# Fitting a nanobody to a helix-and-loop surface of valyl-tRNA synthetase

This site asks a binder to handle greasy and charged chemistry side by side. A helical face presents tryptophan, leucine, methionine and valine around an arginine and a glutamate, while a neighbouring loop rich in glycine and proline offers mostly backbone. The surface belongs to a betaproteobacterial valyl-tRNA synthetase, possibly a single domain of it, and the binder was a 112-residue nanobody. All structures and effects here were computed, and none has been confirmed by experiment.

Target sequence: MTRRAAIILGALLPSLALAHGHPGTIDPASPDAWQYRLCGEMATVAIQALHDRDRGRPMKAYPDNGGPAAAIANAIARRVFEEPQISSPKKAETFGRGYCMERLQKQD

Starting nanobody: EVQLVESGGGLVQAGGSLRLSCVASGITFGNYPMAWYRQPPGNERDWVATILLFSTYYADSVKGRFTVSRDNAKNTLYLQMNSLEPEDTATYYCWDLDGKIWGQGTLVTVSS

Predicted structure:
Amino acid sequence: MTRRAAIILGALLPSLALAHGHPGTIDPASPDAWQYRLCGEMATVAIQALHDRDRGRPMKAYPDNGGPAAAIANAIARRVFEEPQISSPKKAETFGRGYCMERLQKQD
Amino acid sequence: EVQLVESGGGLVQAGGSLRLSCVASGITFGNYPMAWYRQPPGNERDWVATILLFSTYYADSVKGRFTVSRDNAKNTLYLQMNSLEPEDTATYYCWDLDGKIWGQGTLVTVSS
Repeated sequence: MTRRAAIILGALLPSLALAHGHPGTIDPASPDAWQYRLCGEMATVAIQALHDRDRGRPMKAYPDNGGPAAAIANAIARRVFEEPQISSPKKAETFGRGYCMERLQKQD
Repeated sequence: EVQLVESGGGLVQAGGSLRLSCVASGITFGNYPMAWYRQPPGNERDWVATILLFSTYYADSVKGRFTVSRDNAKNTLYLQMNSLEPEDTATYYCWDLDGKIWGQGTLVTVSS
């Protein structure tokens, strides 16, 4: 079968993407789950940047090693510092996760 | 060109500990997504552990016994293996998740 523990639901249900698209159905032991988990970390990066900005602390730098994870994290932190409309933890979380998902989709 | 070199493998008795190292050359891989895999003799490679920016996660068979970590100053990924069991016998590989680059492997043999 597939490496994902895919449960085939022959359901008529629409693009709710039942077990197949739901975040909680990704096999947590699968190496393919790492991109999804990384974008959860990027929400945390954004929230940390929001707190630092609002408290007058310097932006945290993630050592740039030419890799996409550090580049994404640094870009998120910079955007939060530059954009006052990112003004709550929920807005920061939504921005950080969304930016990460978009950037990872463009890779390949 | 990026290369990954594992070391630290060897023969150890059950219940013992080893620390594996993976050194990268050609890049600094501090906050790079990295993983450890292992290939038992005659079997396919199995996922062991992953380290991302902040978090780590593990295969169920190694949780509580193995710890992945890294030292950015030394450009090195580690796997601390405690309470080793004979089924942990395998060649261990580090894997650059983003760059899709394997190391050459280091053999761990756990005797009963």

Numbering runs sequentially along each chain, without an antibody scheme. In the starting model, the nanobody's CDR2 gathered around target E41, with hydrogen bonds from the backbone of L53, F54 and S55 and from the serine side chain. CDR1 lay against target N65, G67, W34 and A69, CDR3 reached W34 and P68, and the framework met A29 and P31. Each design was made from the best so far, the incumbent, and compared with it. Mutations always refer to the nanobody.

## F54L

Replacing F54 in CDR2 with leucine left the prediction essentially unchanged. The phenylalanine had rested against target E41, V45 and Y62. Leucine kept the E41 contact and backbone hydrogen bond but exchanged V45 and Y62 for T44. The nanobody shifted, giving up some packing elsewhere while its N31 found the backbone of target P63. Those changes may have offset one another, and the starting design remained the incumbent.

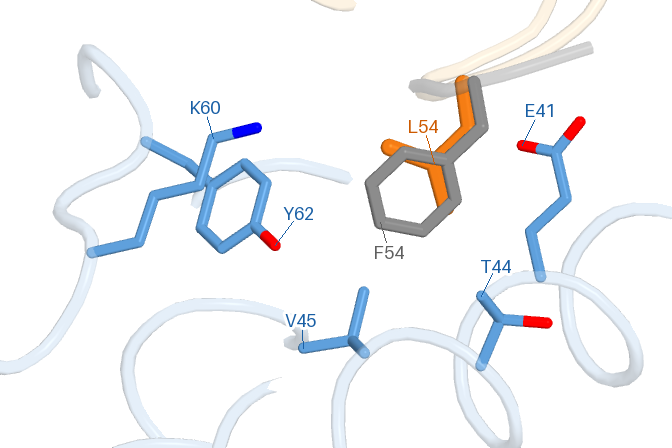
F54L beside target E41, T44, V45 and Y62, with the old side chain in gray, the new one in orange and target residues in blue. The close-ups each come from a single predicted structure, whose polar contacts are dashed; only those that persist from model to model count as bonds in the text.

## L52I

L52I, also in CDR2, produced a large predicted loss. Leucine had lain against target W34, R37 and E41, whereas the isoleucine variant could not be placed reliably. The two side chains are equally large and similarly hydrophobic, so shape was the likely problem: isoleucine branches right beside the backbone.

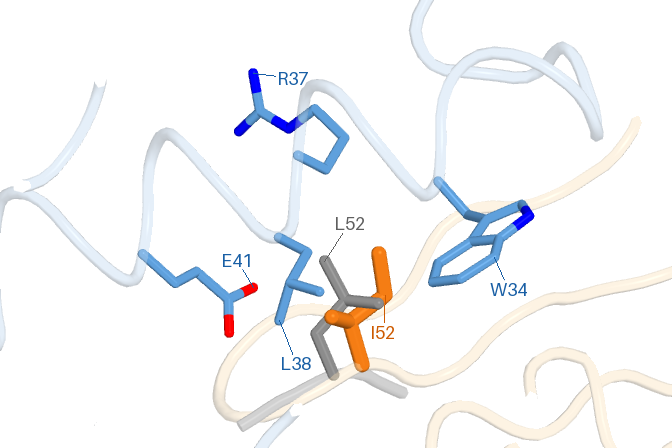
L52I with target W34, R37, L38 and E41.

## L97V

Shortening L97 in CDR3 to valine gave a predicted loss. Leucine had touched the indole of target W34, but valine held no consistent contact. The binder moved, and its P33 and W47 came away from target A69 and A29, respectively. Valine's shape apparently did not let it meet the tryptophan from this position, and leucine stayed.

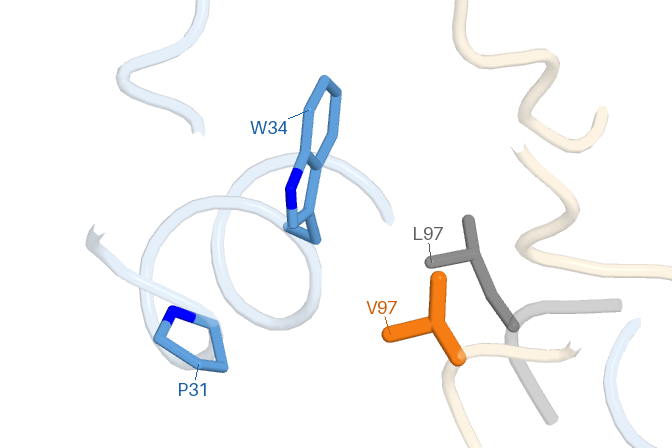
L97V with target P31 and W34.

## Y32R and L97P

Together, Y32R in CDR1 and L97P in CDR3 brought a predicted gain. The tyrosine had leaned on target N65 and G67; arginine instead hydrogen-bonded to the backbone of G66, a natural role for a long donor facing a glycine-rich loop. Proline kept the W34 contact that valine had lost, and its ring is well suited to lying against an indole. Nanobody N31 also bonded to the backbone of target P63, and W47 reached target P28.

Neither mutation was tested alone, so the credit could not be divided. This design became the incumbent, and in its model nanobody Y57 touched target P28 as well as R37 and hydrogen-bonded to the backbone of W34.

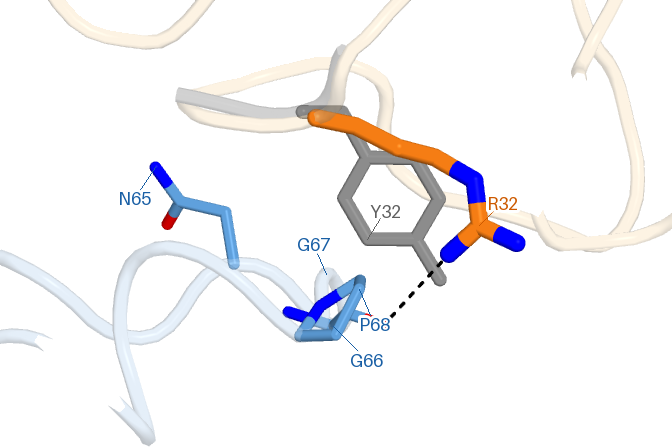
Y32R with target N65, G66, G67 and P68.

## Y57K

A large predicted loss followed the change of Y57 in CDR2 to lysine. Of the tyrosine's partners, only target R37 remained; the P28 contact and the hydrogen bond to the W34 backbone disappeared. Tyrosine combines a broad ring with a rigidly positioned hydroxyl, and a flexible lysine probably could replace neither. It also put a positive charge beside an arginine.

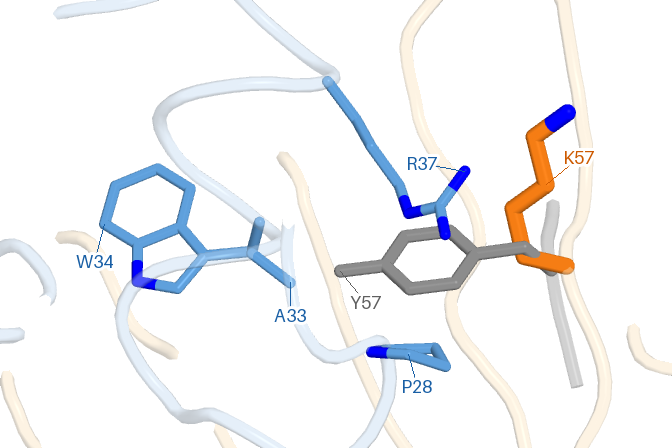
Y57K with target P28, A33, W34 and R37.

## T28S

T28S in CDR1 was neutral in the prediction. Threonine had rested on target N65, and serine, lacking the methyl group, only grazed it. That contact seemed to contribute little, and the incumbent kept its threonine.

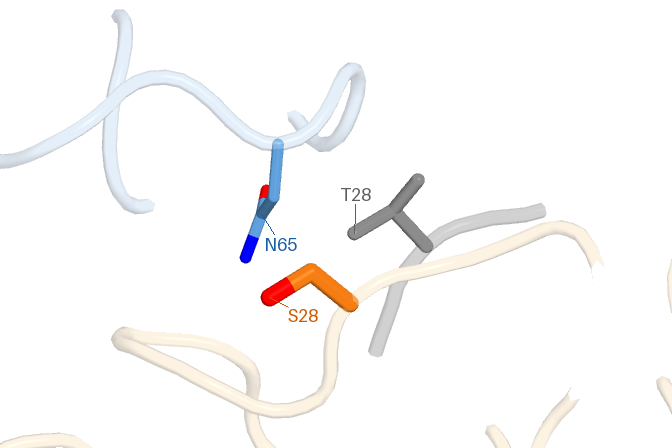
T28S beside target N65.

## F54I

Isoleucine in place of F54 caused a large predicted loss. Locally it resembled the earlier leucine, retaining target E41 and trading V45 and Y62 for T44, so that trade alone could not explain the result. The difference may have lain with its neighbours. As the binder shifted, L53 reached target Y62, but S55 lost its side-chain bond to E41, and Y57 lost both target P28 and its bond to W34. Branching near the backbone plausibly disturbed CDR2, although leucine had been tested on a different incumbent.

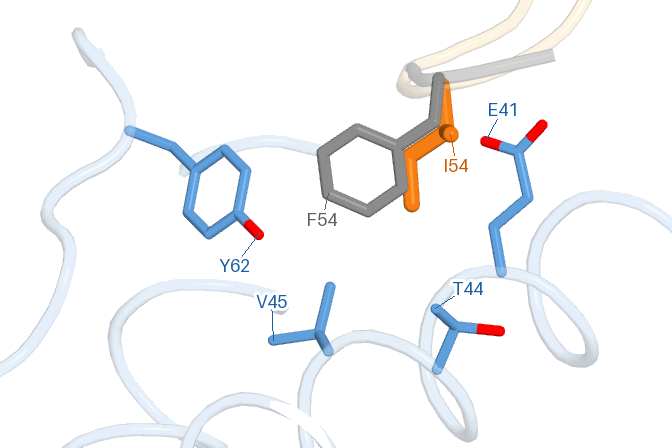
F54I with target E41, T44, V45 and Y62.

## N31D and L52R

Combining N31D in CDR1 with L52R in CDR2 led to a large predicted loss. Asparagine had bonded to the backbone of target P63 and touched A70, while leucine had sat among W34, R37, L38 and E41. The variant had no dependable placement. Aspartate cannot donate a side-chain hydrogen bond to a carbonyl, and arginine brought charge into a partly nonpolar seat, but this pair could not show which mattered.

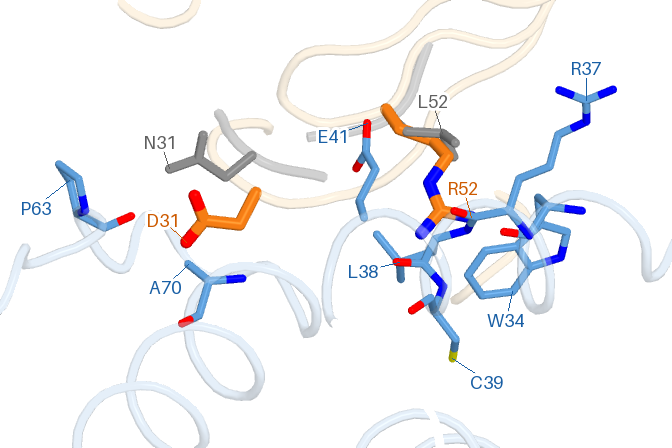
N31D and L52R laid onto the incumbent's pose, with target W34, R37, L38, E41, P63 and A70.

## L53E

The predicted loss from L53E in CDR2 was large. Leucine had bonded to target E41 through its backbone and touched A69 with its side chain. With glutamate, the model settled on no trustworthy arrangement. A carboxylate here would probably be unwelcome both beside E41 and against the nonpolar surface nearby.

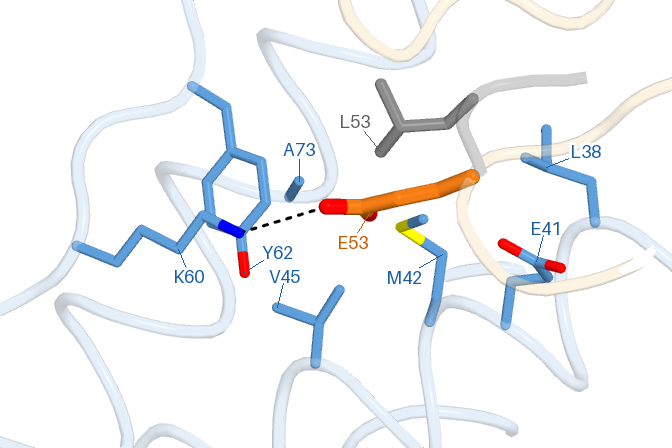
L53E with target L38, E41, M42, Y62 and A73.

## F54I and Y57S

Pairing F54I with Y57S, both in CDR2, also gave a large predicted loss. Isoleucine again exchanged target V45 and Y62 for T44, and nanobody L53 met Y62 in the shifted complex. Serine held none of the tyrosine's contacts with target P28, R37 or W34, presumably because its hydroxyl sat on too short a stalk. Since F54I had been costly alone, the serine's share was uncertain.

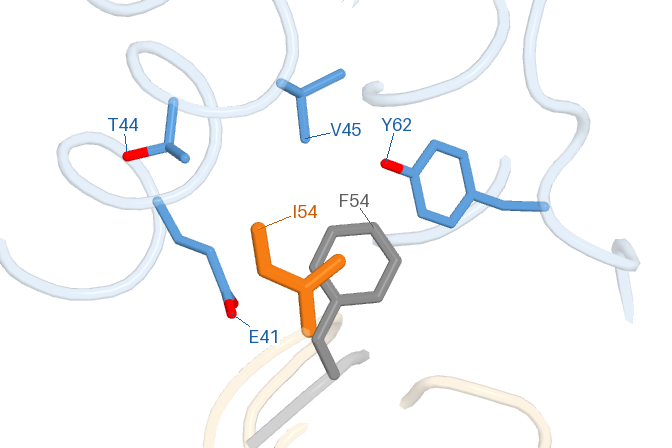
F54I with target E41, T44, V45 and Y62.

## R32T and L52N

R32T in CDR1 with L52N in CDR2 resulted in a large predicted loss. The mutations removed the arginine that had bonded to the backbone of target G66 and put a polar amide where leucine had met W34, R37, L38 and E41. No reliable complex emerged. Lost reach and lost nonpolar surface were both plausible causes, and they could not be separated.

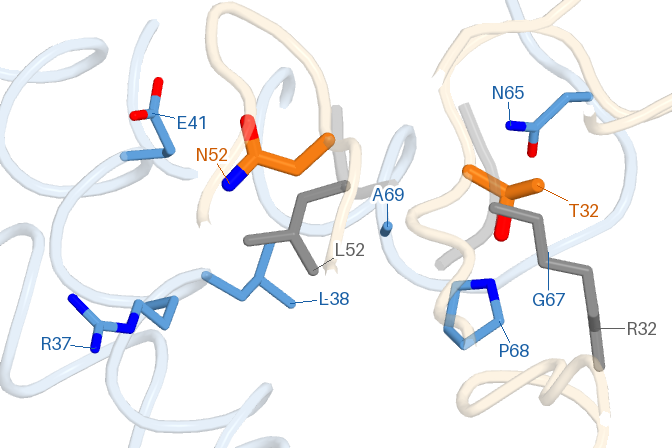
R32T and L52N with target R37, L38, E41, N65, G67 and P68.

## L52M

Methionine at position 52 incurred a large predicted loss. It touched the same target residues as leucine, W34, R37, L38 and E41, so its own contacts did not explain the result. The nanobody shifted, however. Its F29 and Y37 gained hydrogen bonds to target N65 and A29, respectively, while Y57 lost target P28 and the bond to W34. Leucine's exact shape may have helped seat the rest of CDR2.

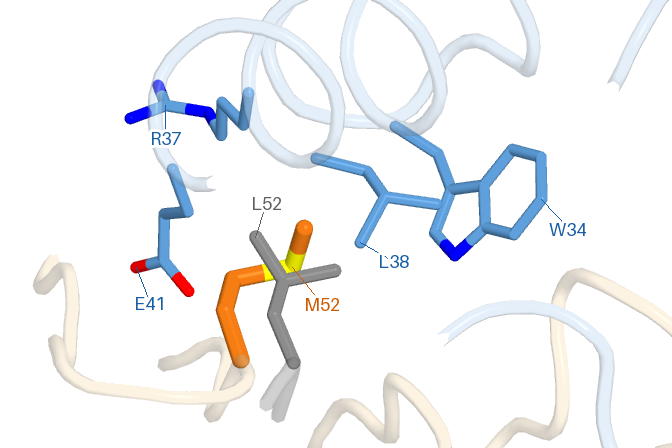
L52M with target W34, R37, L38 and E41.

## L52I and F54I

Introducing L52I and F54I together produced a large predicted loss, as each had separately. I52 kept target R37, L38 and E41 but missed W34, and I54 again took T44 over V45 and Y62. In the displaced binder, W47 reached target R37 and Y57 bonded to E41. Meanwhile S55 lost its side-chain bond to E41, Y57 left target P28, and T28 left target N65. The new contacts evidently did not compensate.

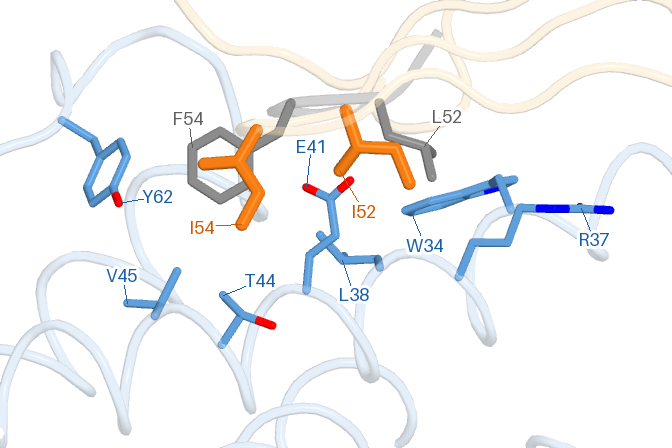
L52I and F54I with target W34, R37, L38, E41, T44, V45 and Y62.

## L53K

L53K registered a large predicted loss. Where leucine had touched target A69 and offered its backbone to E41, lysine left the binder without a credible placement. A positive charge might seem a good partner for E41, but both signs of charge had now fared badly here. The position more likely needed an uncharged, nonpolar side chain.

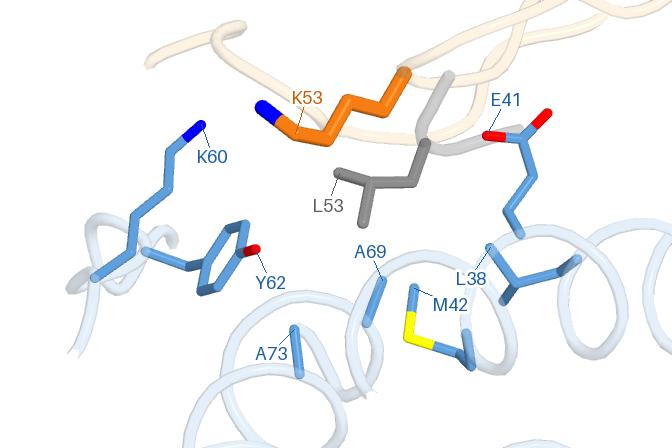
L53K with target L38, E41, M42, Y62, A69 and A73.

## L52R

On its own, L52R gave a large predicted loss. Leucine's seat among target W34, R37, L38 and E41 gave way to an unresolved binding mode. Any attraction to E41 was probably outweighed by poor fit and the nearby charge of R37. This mutation was thus enough to account for the earlier result with N31D, leaving the aspartate's effect unknown.

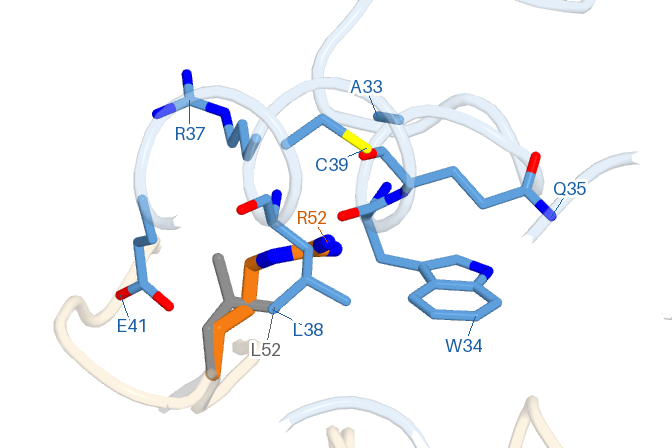
L52R laid onto the incumbent's pose, with target W34, R37, L38 and E41.

## G30I

Changing G30 in CDR1 to isoleucine yielded a predicted gain. Glycine had only brushed target N65. Isoleucine lay against target P63 and formed a backbone hydrogen bond to N65, while nanobody T28 gave up its apparently dispensable N65 contact. The new side chain supplied nonpolar surface for the proline ring and may also have steadied CDR1. This design became the incumbent, carrying G30I alongside Y32R and L97P.

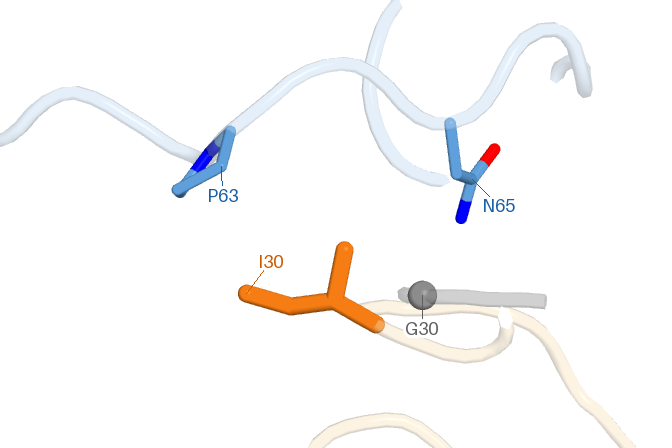
G30I with target P63 and N65.

## L52Y and Y57V

The CDR2 pair L52Y and Y57V came with a large predicted loss. In the new incumbent, leucine touched target R37 and E41; tyrosine added W34 and L38, and nanobody K100 gained a salt bridge to target D108. Valine, however, kept only R37, losing target P28 and the hydrogen bond to W34. Either mutation could have been responsible, and the added contacts did not rescue the pair.

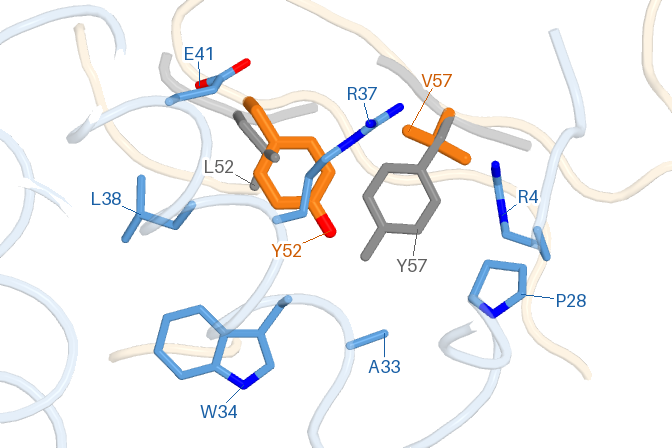
L52Y and Y57V with target P28, W34, R37, L38 and E41.

## S55G

Removing the side chain of S55 in CDR2, as S55G, caused a large predicted loss. Glycine kept the backbone bond to target E41, but the hydroxyl's bond was gone. Nanobody Y57 again lost target P28 and its bond to W34, despite new contacts from R32 to target N65 and from W47 to target R37. Serine probably both helped satisfy the carboxylate and kept the loop in shape.

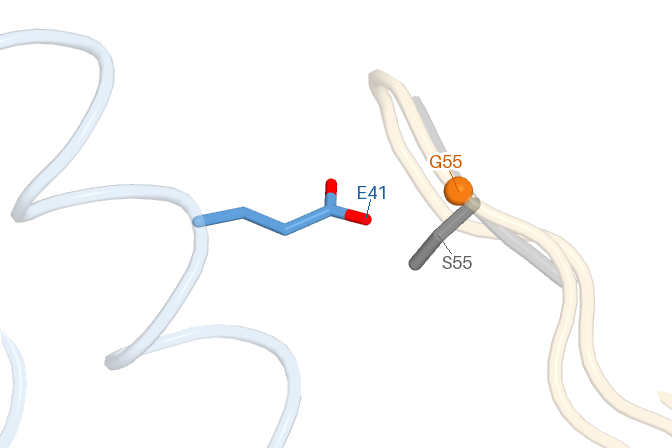
S55G beside target E41.

## The design with G30I, Y32R and L97P

The best design overall carried G30I, Y32R and L97P. It showed a large predicted gain over the start, with a confidently modelled interface and an unchanged CDR2 sequence.

Final nanobody: EVQLVESGGGLVQAGGSLRLSCVASGITFINRPMAWYRQPPGNERDWVATILLFSTYYADSVKGRFTVSRDNAKNTLYLQMNSLEPEDTATYYCWDPDGKIWGQGTLVTVSS

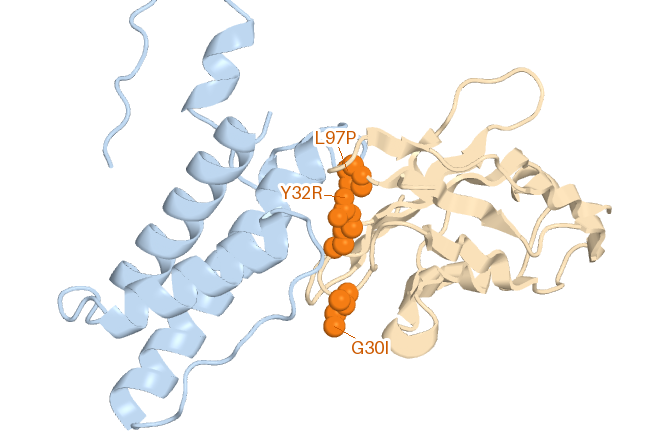
The final complex, with the target in pale blue, the nanobody in pale orange and side chains that differ from the start as orange spheres.

## What the target wants from a binder

The predictions favored a CDR2 that surrounded target E41 with hydrogen bonds, from the backbone at nanobody positions 53 to 55 and from the hydroxyl of S55. They favored leucine specifically at 52, against target R37 and E41, and leucine over either charge at 53. At 54, phenylalanine reached target V45 and Y62, though leucine was tolerated in the starting background. Tyrosine at 57 spanned target P28, R37 and the W34 backbone, and parts of that arrangement vanished in many of the large predicted losses.

The target loop from P63 to G66 favored a nonpolar side chain at nanobody position 30 and hydrogen bonds from I30 and N31, while position 28 mattered little. Target W34 was met by nanobody P33 and P97. R32 and P97 were supported only as a pair, and the arginine's bond to G66 was not evident in the final model.

The predictions argued against charge at 52 or 53, isoleucine at 52 or 54, methionine at 52, glycine at 55, lysine at 57 and valine at 97. They favored preserving the shape of CDR2 and adding contact where CDR1 had left target surface unused.